The starting design was a nanobody modelled against a ubiquitin-like domain-containing protein from asterids, lying across the target's strands and neighbouring loops with both its CDRs and its framework. All structures and binding outcomes here were computed, not measured.

Target sequence: MVSFTDALCPRNMRVVVEILIGKLFYIQVGNNATVLDLKKKIGAQEKLPVDRLILLMYENLMNENESSLVDYGVEDGSHVYLFFNTQKDGLTHLSPLCNSEPV

Starting nanobody: DVQLVESGGGLVQAGGSLGLSCAASGTISSKNIMGWYRQAPGKQREMVATSYSDGSTYYADSAKGRFTISRDNAKNTVYLQMNSLKPEDTAVYYCNYLGENDDGSWSAYWGQGTQVTVSS

Folding the sequences together gives this model.
Amino acid sequence: MVSFTDALCPRNMRVVVEILIGKLFYIQVGNNATVLDLKKKIGAQEKLPVDRLILLMYENLMNENESSLVDYGVEDGSHVYLFFNTQKDGLTHLSPLCNSEPV
Amino acid sequence: DVQLVESGGGLVQAGGSLGLSCAASGTISSKNIMGWYRQAPGKQREMVATSYSDGSTYYADSAKGRFTISRDNAKNTVYLQMNSLKPEDTAVYYCNYLGENDDGSWSAYWGQGTQVTVSS
Repeated sequence: MVSFTDALCPRNMRVVVEILIGKLFYIQVGNNATVLDLKKKIGAQEKLPVDRLILLMYENLMNENESSLVDYGVEDGSHVYLFFNTQKDGLTHLSPLCNSEPV
Repeated sequence: DVQLVESGGGLVQAGGSLGLSCAASGTISSKNIMGWYRQAPGKQREMVATSYSDGSTYYADSAKGRFTISRDNAKNTVYLQMNSLKPEDTAVYYCNYLGENDDGSWSAYWGQGTQVTVSS
């Protein structure tokens, strides 16, 4: 049975996440959820490292992990683009391996 | 801060080709993602193609096989070659730049948009 309470008095939002152009999946979060909460659910569902996730909603980059999703304008059915930070972790060990940009 | 300069839009007949370019200047990070989005009247802006600074590229299904994104890292410029254009490709095309800041956060910048009109 589909959750009847979500249809009538939603305390949750269903966020549409687009990873790699054209592949969509859904994440349900509470209305008070933070950006970090969303990243954690994405990471658990899609088996992705949370600290490499970059989220873009239309023109807004969701940088502030502690901010609520609604502060970024997220509502039920909102569409979020997911990008990966491909050069995170191990930078202190990467100097002999590649041309990684140091800070 | 990053500034984006777009060019290449215009009017073209169906089946024709058009090339877009977007030059980024200012404080360019070594880790960045540049791409093209488009927005037709009455529709949501949609991603068309993206290019990571490491050379990875990704395309929307509507663009695959017809559009090619490329970049010139020396010029910090991304290009979108659009072939076999259809009236459905008519939209304002926006350049997007996402760059990693020194503190590990990311910043987003957008171009002003360039109109592409495909007539039948």

Numbering runs sequentially along each chain, not by an antibody scheme. The binder's I33, Y37, M47 and L98 covered a hydrophobic patch formed by the target's I21, L61, Y81 and F83. CDR1 and CDR2 met the target's F84 to Q87 stretch, W106 lay against target I54 and N85, and framework R45 formed a salt bridge with target E59. Below, edited residues are always the binder's, and the residues they touch are the target's.

The first trial combined S30E, Y52N and S105Y. S30 had no steady contact, Y52 in CDR2 hydrogen-bonded to the F84 backbone, and S105 grazed N63. The variant's predicted engagement with the target faded. No reliable pose emerged, though a short asparagine would probably struggle to reach where the tyrosine had.

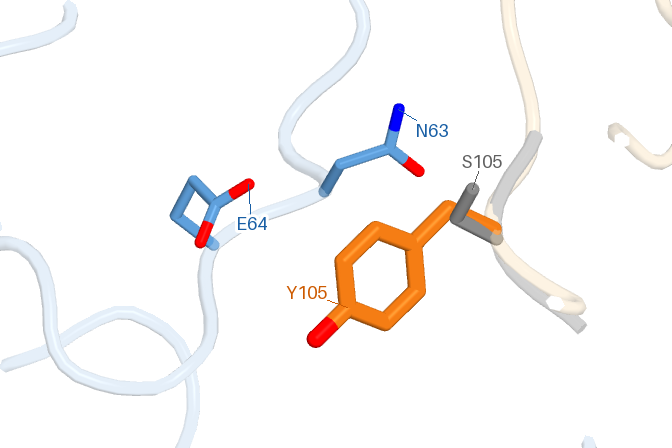
S105Y, overlaid on the earlier pose near target N63 and E64, with the old side chain gray, the new one orange and target residues blue. The close-ups each come from a single predicted structure, whose polar contacts are dashed; the text goes by what most predictions agree on, which may be fewer bonds.

Trial 2 made K31N, S56T and A108L. K31 in CDR1 lay against Q87 and bonded to its backbone, S56 had no lasting partner, and A108 in CDR3 touched L61. The model suggested enhanced recognition, and this became the parent sequence. N31 hydrogen-bonded to N85 while staying on Q87, L108 kept L61, and the framework gained contacts with target L56, Y81 and E59. A snugger fit seemed likely, though no edit could be credited alone.

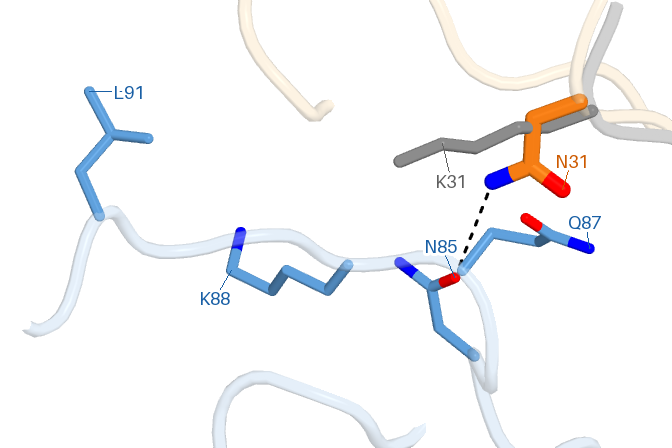
K31N beside target N85, Q87, K88 and L91.

Trial 3 tried D54I, Y58I and L98F. D54 now hydrogen-bonded to Q87, the binder's Y58 rested on L20 and I21, and L98 on L61 and F83. The binder was expected to grip more loosely than the parent sequence. I58 kept its neighbours, I54 only brushed the loop, and F98 additionally reached target I54 and L56, perhaps crowding the patch.

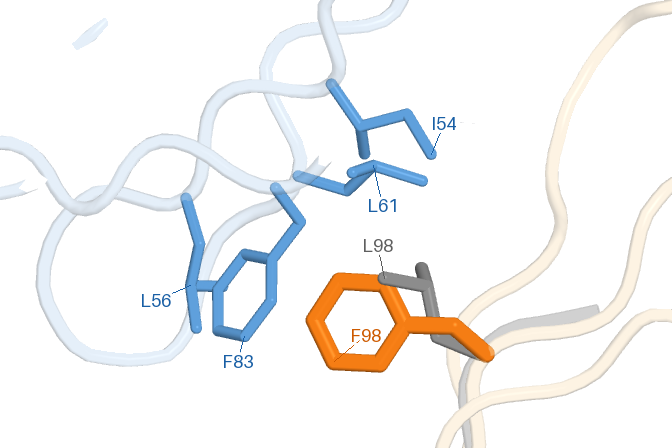
L98F among target I54, L56, L61 and F83.

Trial 4 brought Y52W, E100L and L108F, replacing the F84 backbone partner, a glutamate grazing N85 and the leucine on L61. Predicted engagement fell sharply. The complex could not be placed with confidence; the larger rings may have been hard to accommodate.

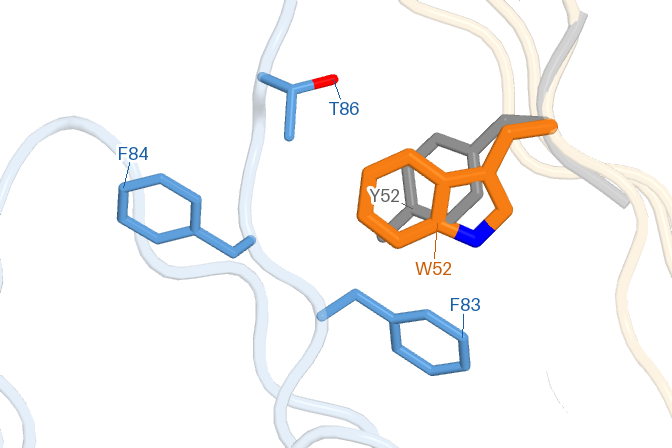
Y52W, overlaid on the earlier pose near target F83, F84 and T86.

In trial 5, N31D, Y52H and E100S changed the residues bonded to N85 and F84, along with that glutamate. The model suggested hindered recognition. D31 retained only its Q87 packing, H52 skimmed T86 and Q87, S100 had no steady contact, and the R45 salt bridge disappeared. Losing those polar links plausibly explained the decline.

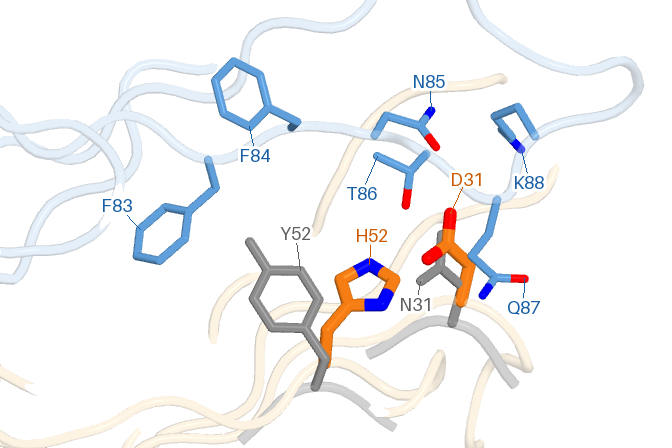
Y52H and N31D along target F83 to K88.

Trial 6 combined D54E, at the Q87 contact, with L98F and L108R, where both leucines rested on L61. A far looser grip was predicted. No dependable pose was found, but burying a charged arginine against hydrophobic residues would be costly.

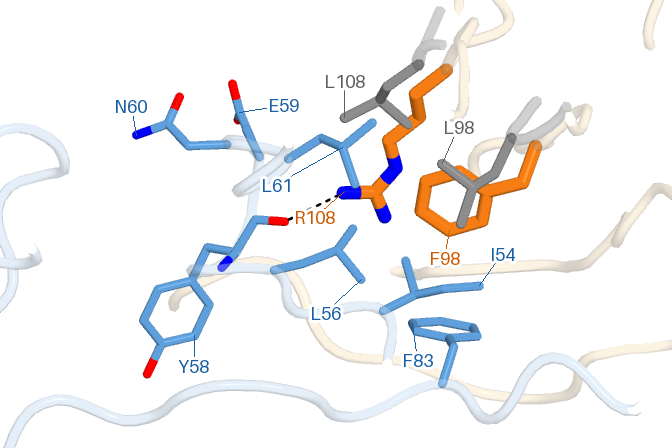
L98F and L108R near target I54, L56, E59, L61 and F83.

Trial 7 made L108G alone, removing the side chain that lay on L61. Modelled engagement weakened. Glycine scarcely reached L61, and although the binder's W110 picked up L56, this apparently could not replace the leucine's hydrophobic cover.

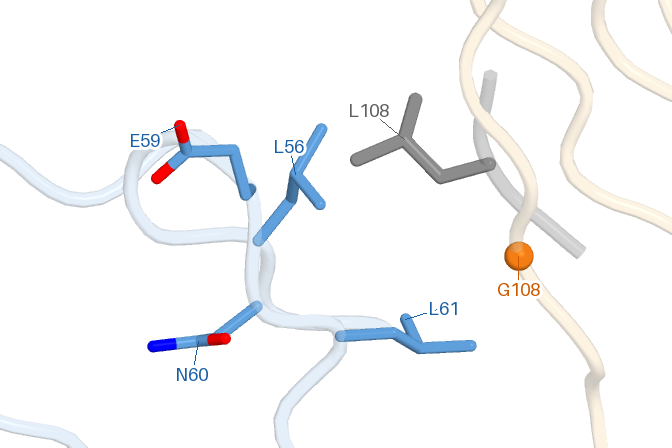
L108G beside target L56, E59, N60 and L61.

Trial 8 introduced D54I, Y59D and G99R. D54 bonded to Q87, Y59 brushed I21, and G99 had no stable contact. The model suggested improved recognition, so all three were carried forward. I54 packed against Q87, while D59 and R99 found no steady partners. Elsewhere, the binder's E100 bonded to N85 and L108 reached L56. Since D54I had also appeared in trial 3, the accompanying edits evidently mattered.

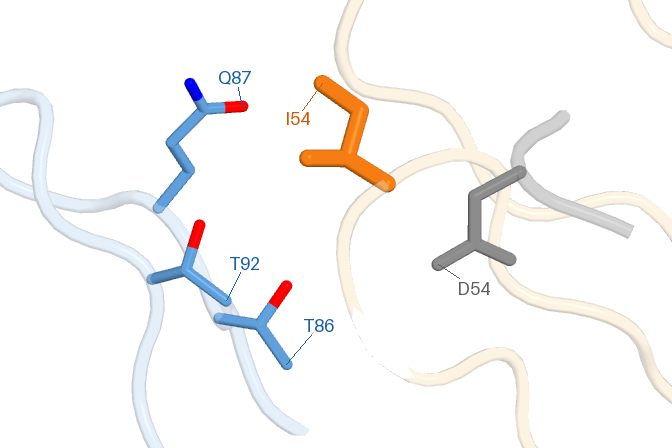
D54I near target T86, Q87 and T92.

Trial 9 was N31Y, at the asparagine that bonded to N85 and lay against Q87. The grip was predicted to be looser than the parent sequence's. The tyrosine hydrogen-bonded to F84 and T86 and packed on N85 and Q87, so the richer contacts did not explain the result, unless the lost N85 bond outweighed them.

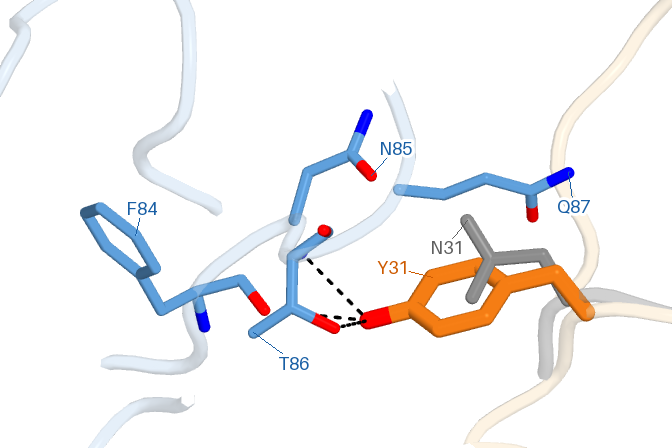
N31Y against target F84, N85, T86 and Q87.

Trial 10, Y52F, removed the hydroxyl from a residue that bonded to the F84 backbone and by now also touched T86. Predicted engagement declined. The phenylalanine only grazed F83 and F84, which suggested that the hydroxyl anchored the ring.

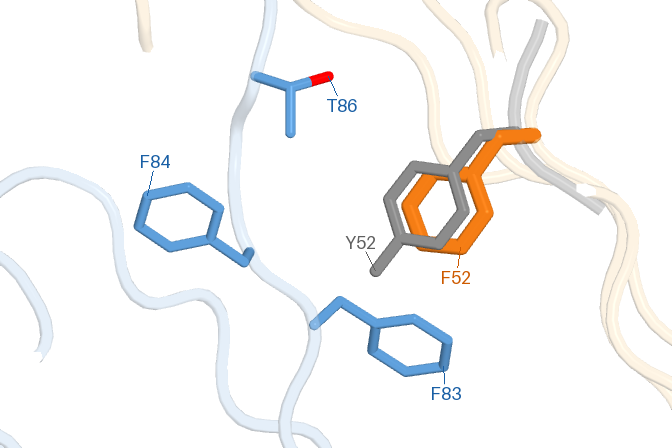
Y52F near target F83, F84 and T86.

Trial 11 tested T50F, at a CDR2 threonine resting on F83. The model suggested essentially unchanged recognition, and the edit was not kept. The ring added I21, but the binder's Y58 left L20, perhaps an even trade.

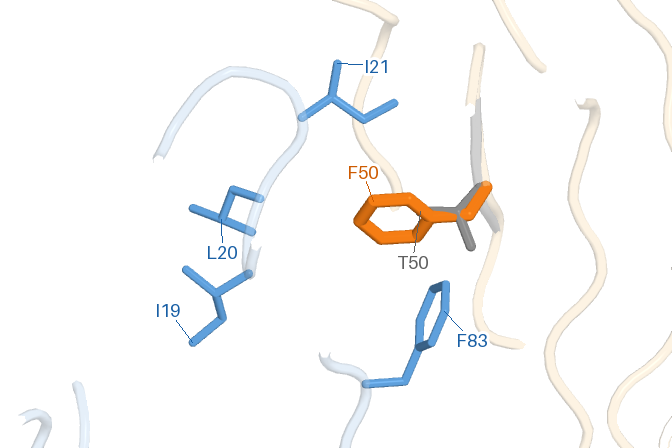
T50F beside target I19, L20, I21 and F83.

Trial 12 joined T50F to I54S and L108Y, at residues touching F83, Q87 and the L56 and L61 pair, respectively. The binder was expected to hold much more loosely. F50 again reached I21, S54 merely brushed T86, and Y108 extended to E59, while framework packing on target L56, Y58 and E59 was lost. With T50F neutral alone, I suspected the other two: serine gave up packing, and tyrosine may have displaced the framework.

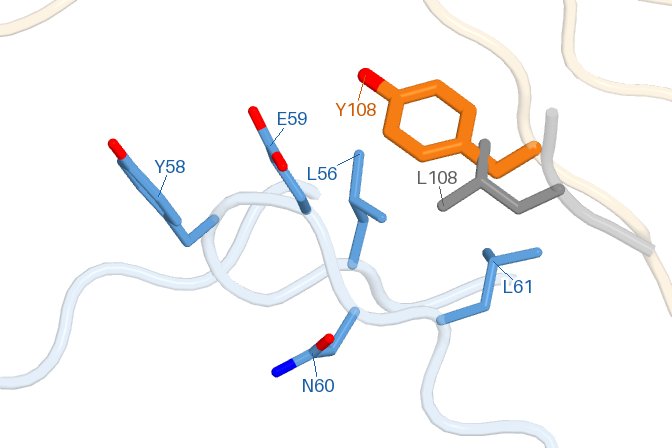
L108Y among target L56, Y58, E59, N60 and L61.

Trial 13 made G55S, at a CDR2 glycine without a steady contact. Predicted engagement held about level, and the parent sequence stayed. The serine found no partner either, and small contact gains and losses elsewhere seemed to cancel.

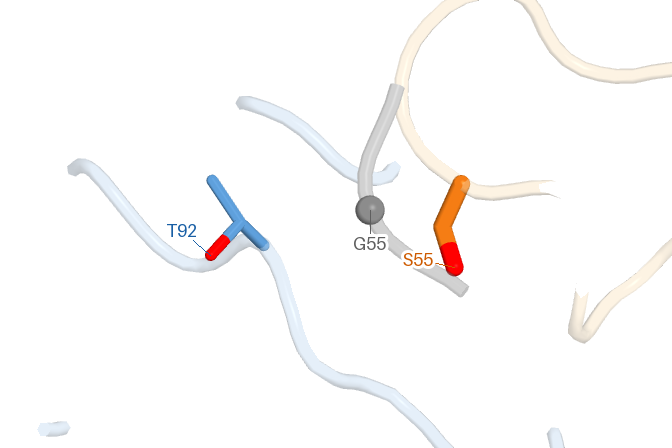
G55S with target T92.

Trial 14 altered CDR3 with E100K, S107I and L108I. E100 bonded to N85, S107 grazed L61, and L108 covered L56 and L61. The model suggested greatly hindered recognition. Both isoleucines kept the old contacts, but K100 only skimmed N85 and Q87, and the binder's N31 and L98 lost N85 and L61, respectively. The charge reversal or the β-branched side chains may have reshaped the loop.

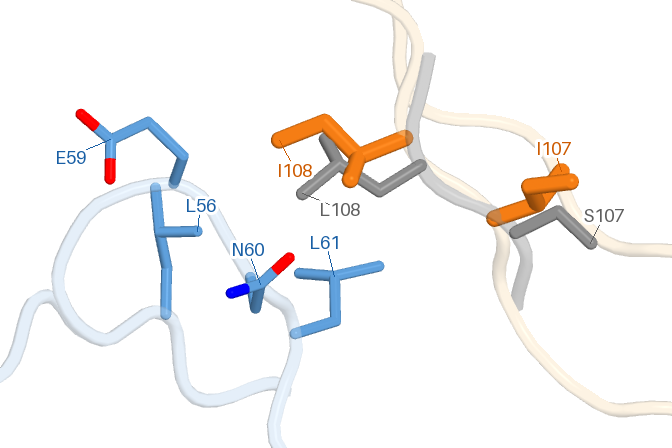
L108I and S107I near target L56, E59, N60 and L61.

Trial 15, I54D, restored aspartate where isoleucine lay against Q87. A looser grip was predicted. D54 hydrogen-bonded to T86, but the Q87 packing went, as did the bond from the binder's E100 to N85. In this background, nonpolar bulk apparently served better than a charged hydrogen-bonding group.

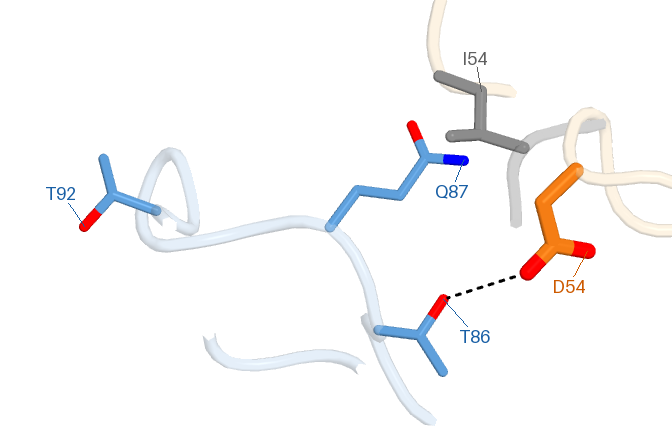
I54D near target T86, Q87 and T92.

Trial 16 made D102G, at a CDR3 aspartate with no steady target contact. Modelled engagement intensified, and this became the parent sequence. Glycine made no steady contact either, and the E100 bond to N85 was lost, so the contacts offered no explanation. Removing a charge or freeing the loop's backbone might have helped.

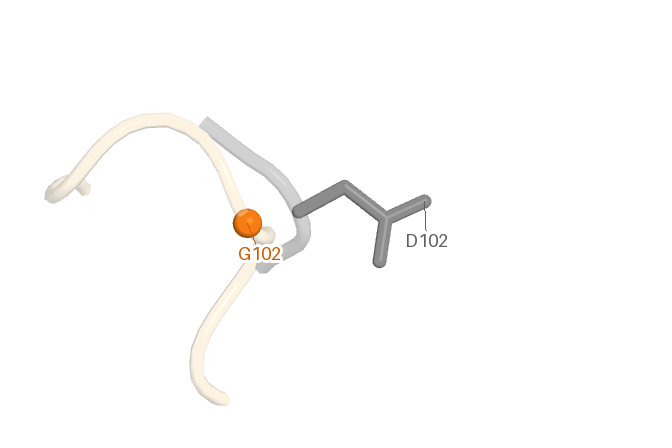
D102G, with no target residue close enough to be drawn.

Trial 17 combined N31I, S53D and I54D. N31 bonded to N85, S53 had no lasting partner, and I54 packed on Q87 with its backbone bonded to T86. The model suggested far poorer recognition. I31 kept only Q87, and both aspartates just brushed the loop. The binder also lost Y52's packing and R45's salt bridge, so the disruption seemed to spread across the interface.

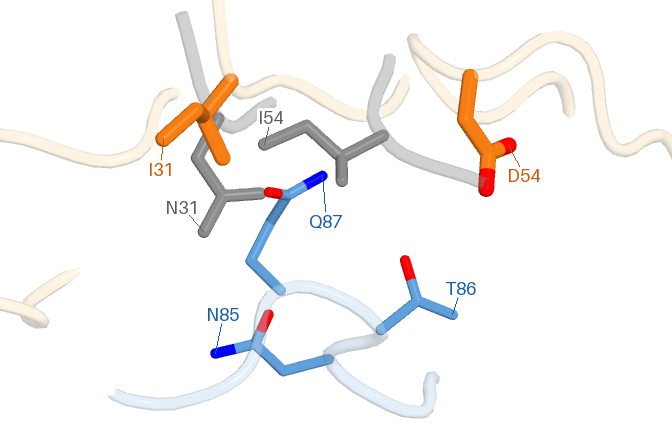
N31I and I54D beside target N85, T86 and Q87.

Trial 18 paired N31I and I54D, at those same loop contacts, with T57K, at a threonine lacking a steady partner. The grip was predicted to be far looser than the parent sequence's, and the pose shifted. D54 bonded to T86 and touched Q87, and the binder's S53 gained a bond to Q87, but K57 found no partner and packing by Y52 and A60 was lost. Isoleucine's inability to bond to N85 through its side chain probably contributed.

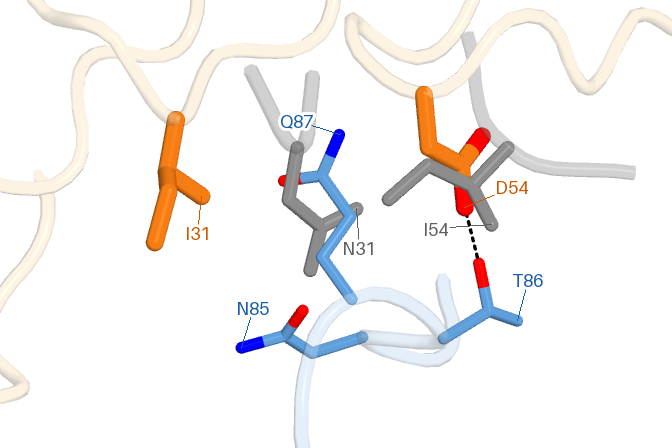
N31I and I54D with target N85, T86 and Q87.

The best design was that of trial 16, carrying K31N, D54I, S56T, Y59D, G99R, D102G and A108L. It was predicted to bind far better than the start, with a confidently modelled interface.

Final nanobody: DVQLVESGGGLVQAGGSLGLSCAASGTISSNNIMGWYRQAPGKQREMVATSYSIGTTYDADSAKGRFTISRDNAKNTVYLQMNSLKPEDTAVYYCNYLRENGDGSWSLYWGQGTQVTVSS

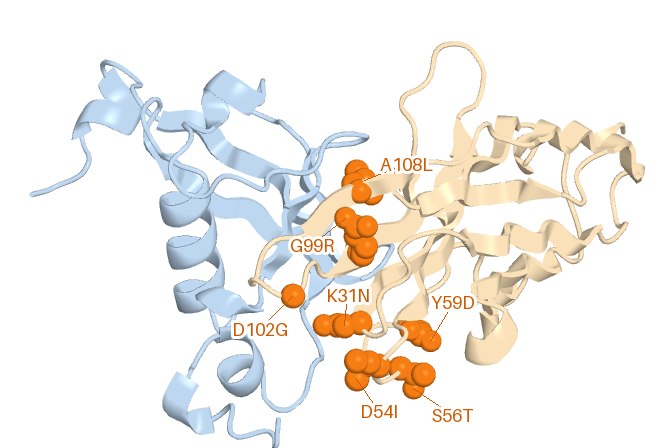
The final complex, with the target pale blue, the binder pale orange and side chains that differ from the start as orange spheres.

For this target, the predictions favored hydrophobic cover over L56, L61, Y81 and F83, supplied by the binder's I33, Y37, M47, L98 and L108. Along the target's F84 to Q87 stretch they favored a compact amide at binder position 31 for N85, a tyrosine hydroxyl at 52 for the F84 backbone, and isoleucine at 54 against Q87. Glycine was preferred to aspartate at 102, away from the interface. The binder's W106, on target I54 and N85, and R45 and W110, on target E59, also carried the interface but were never edited. The single edits argued against removing the Y52 hydroxyl, stripping position 108 to glycine, or placing tyrosine at 31 or aspartate at 54. Aromatics at 98 or 108, and arginine at 108, appeared only in combinations predicted to bind less well, so they remained suspect rather than individually ruled out.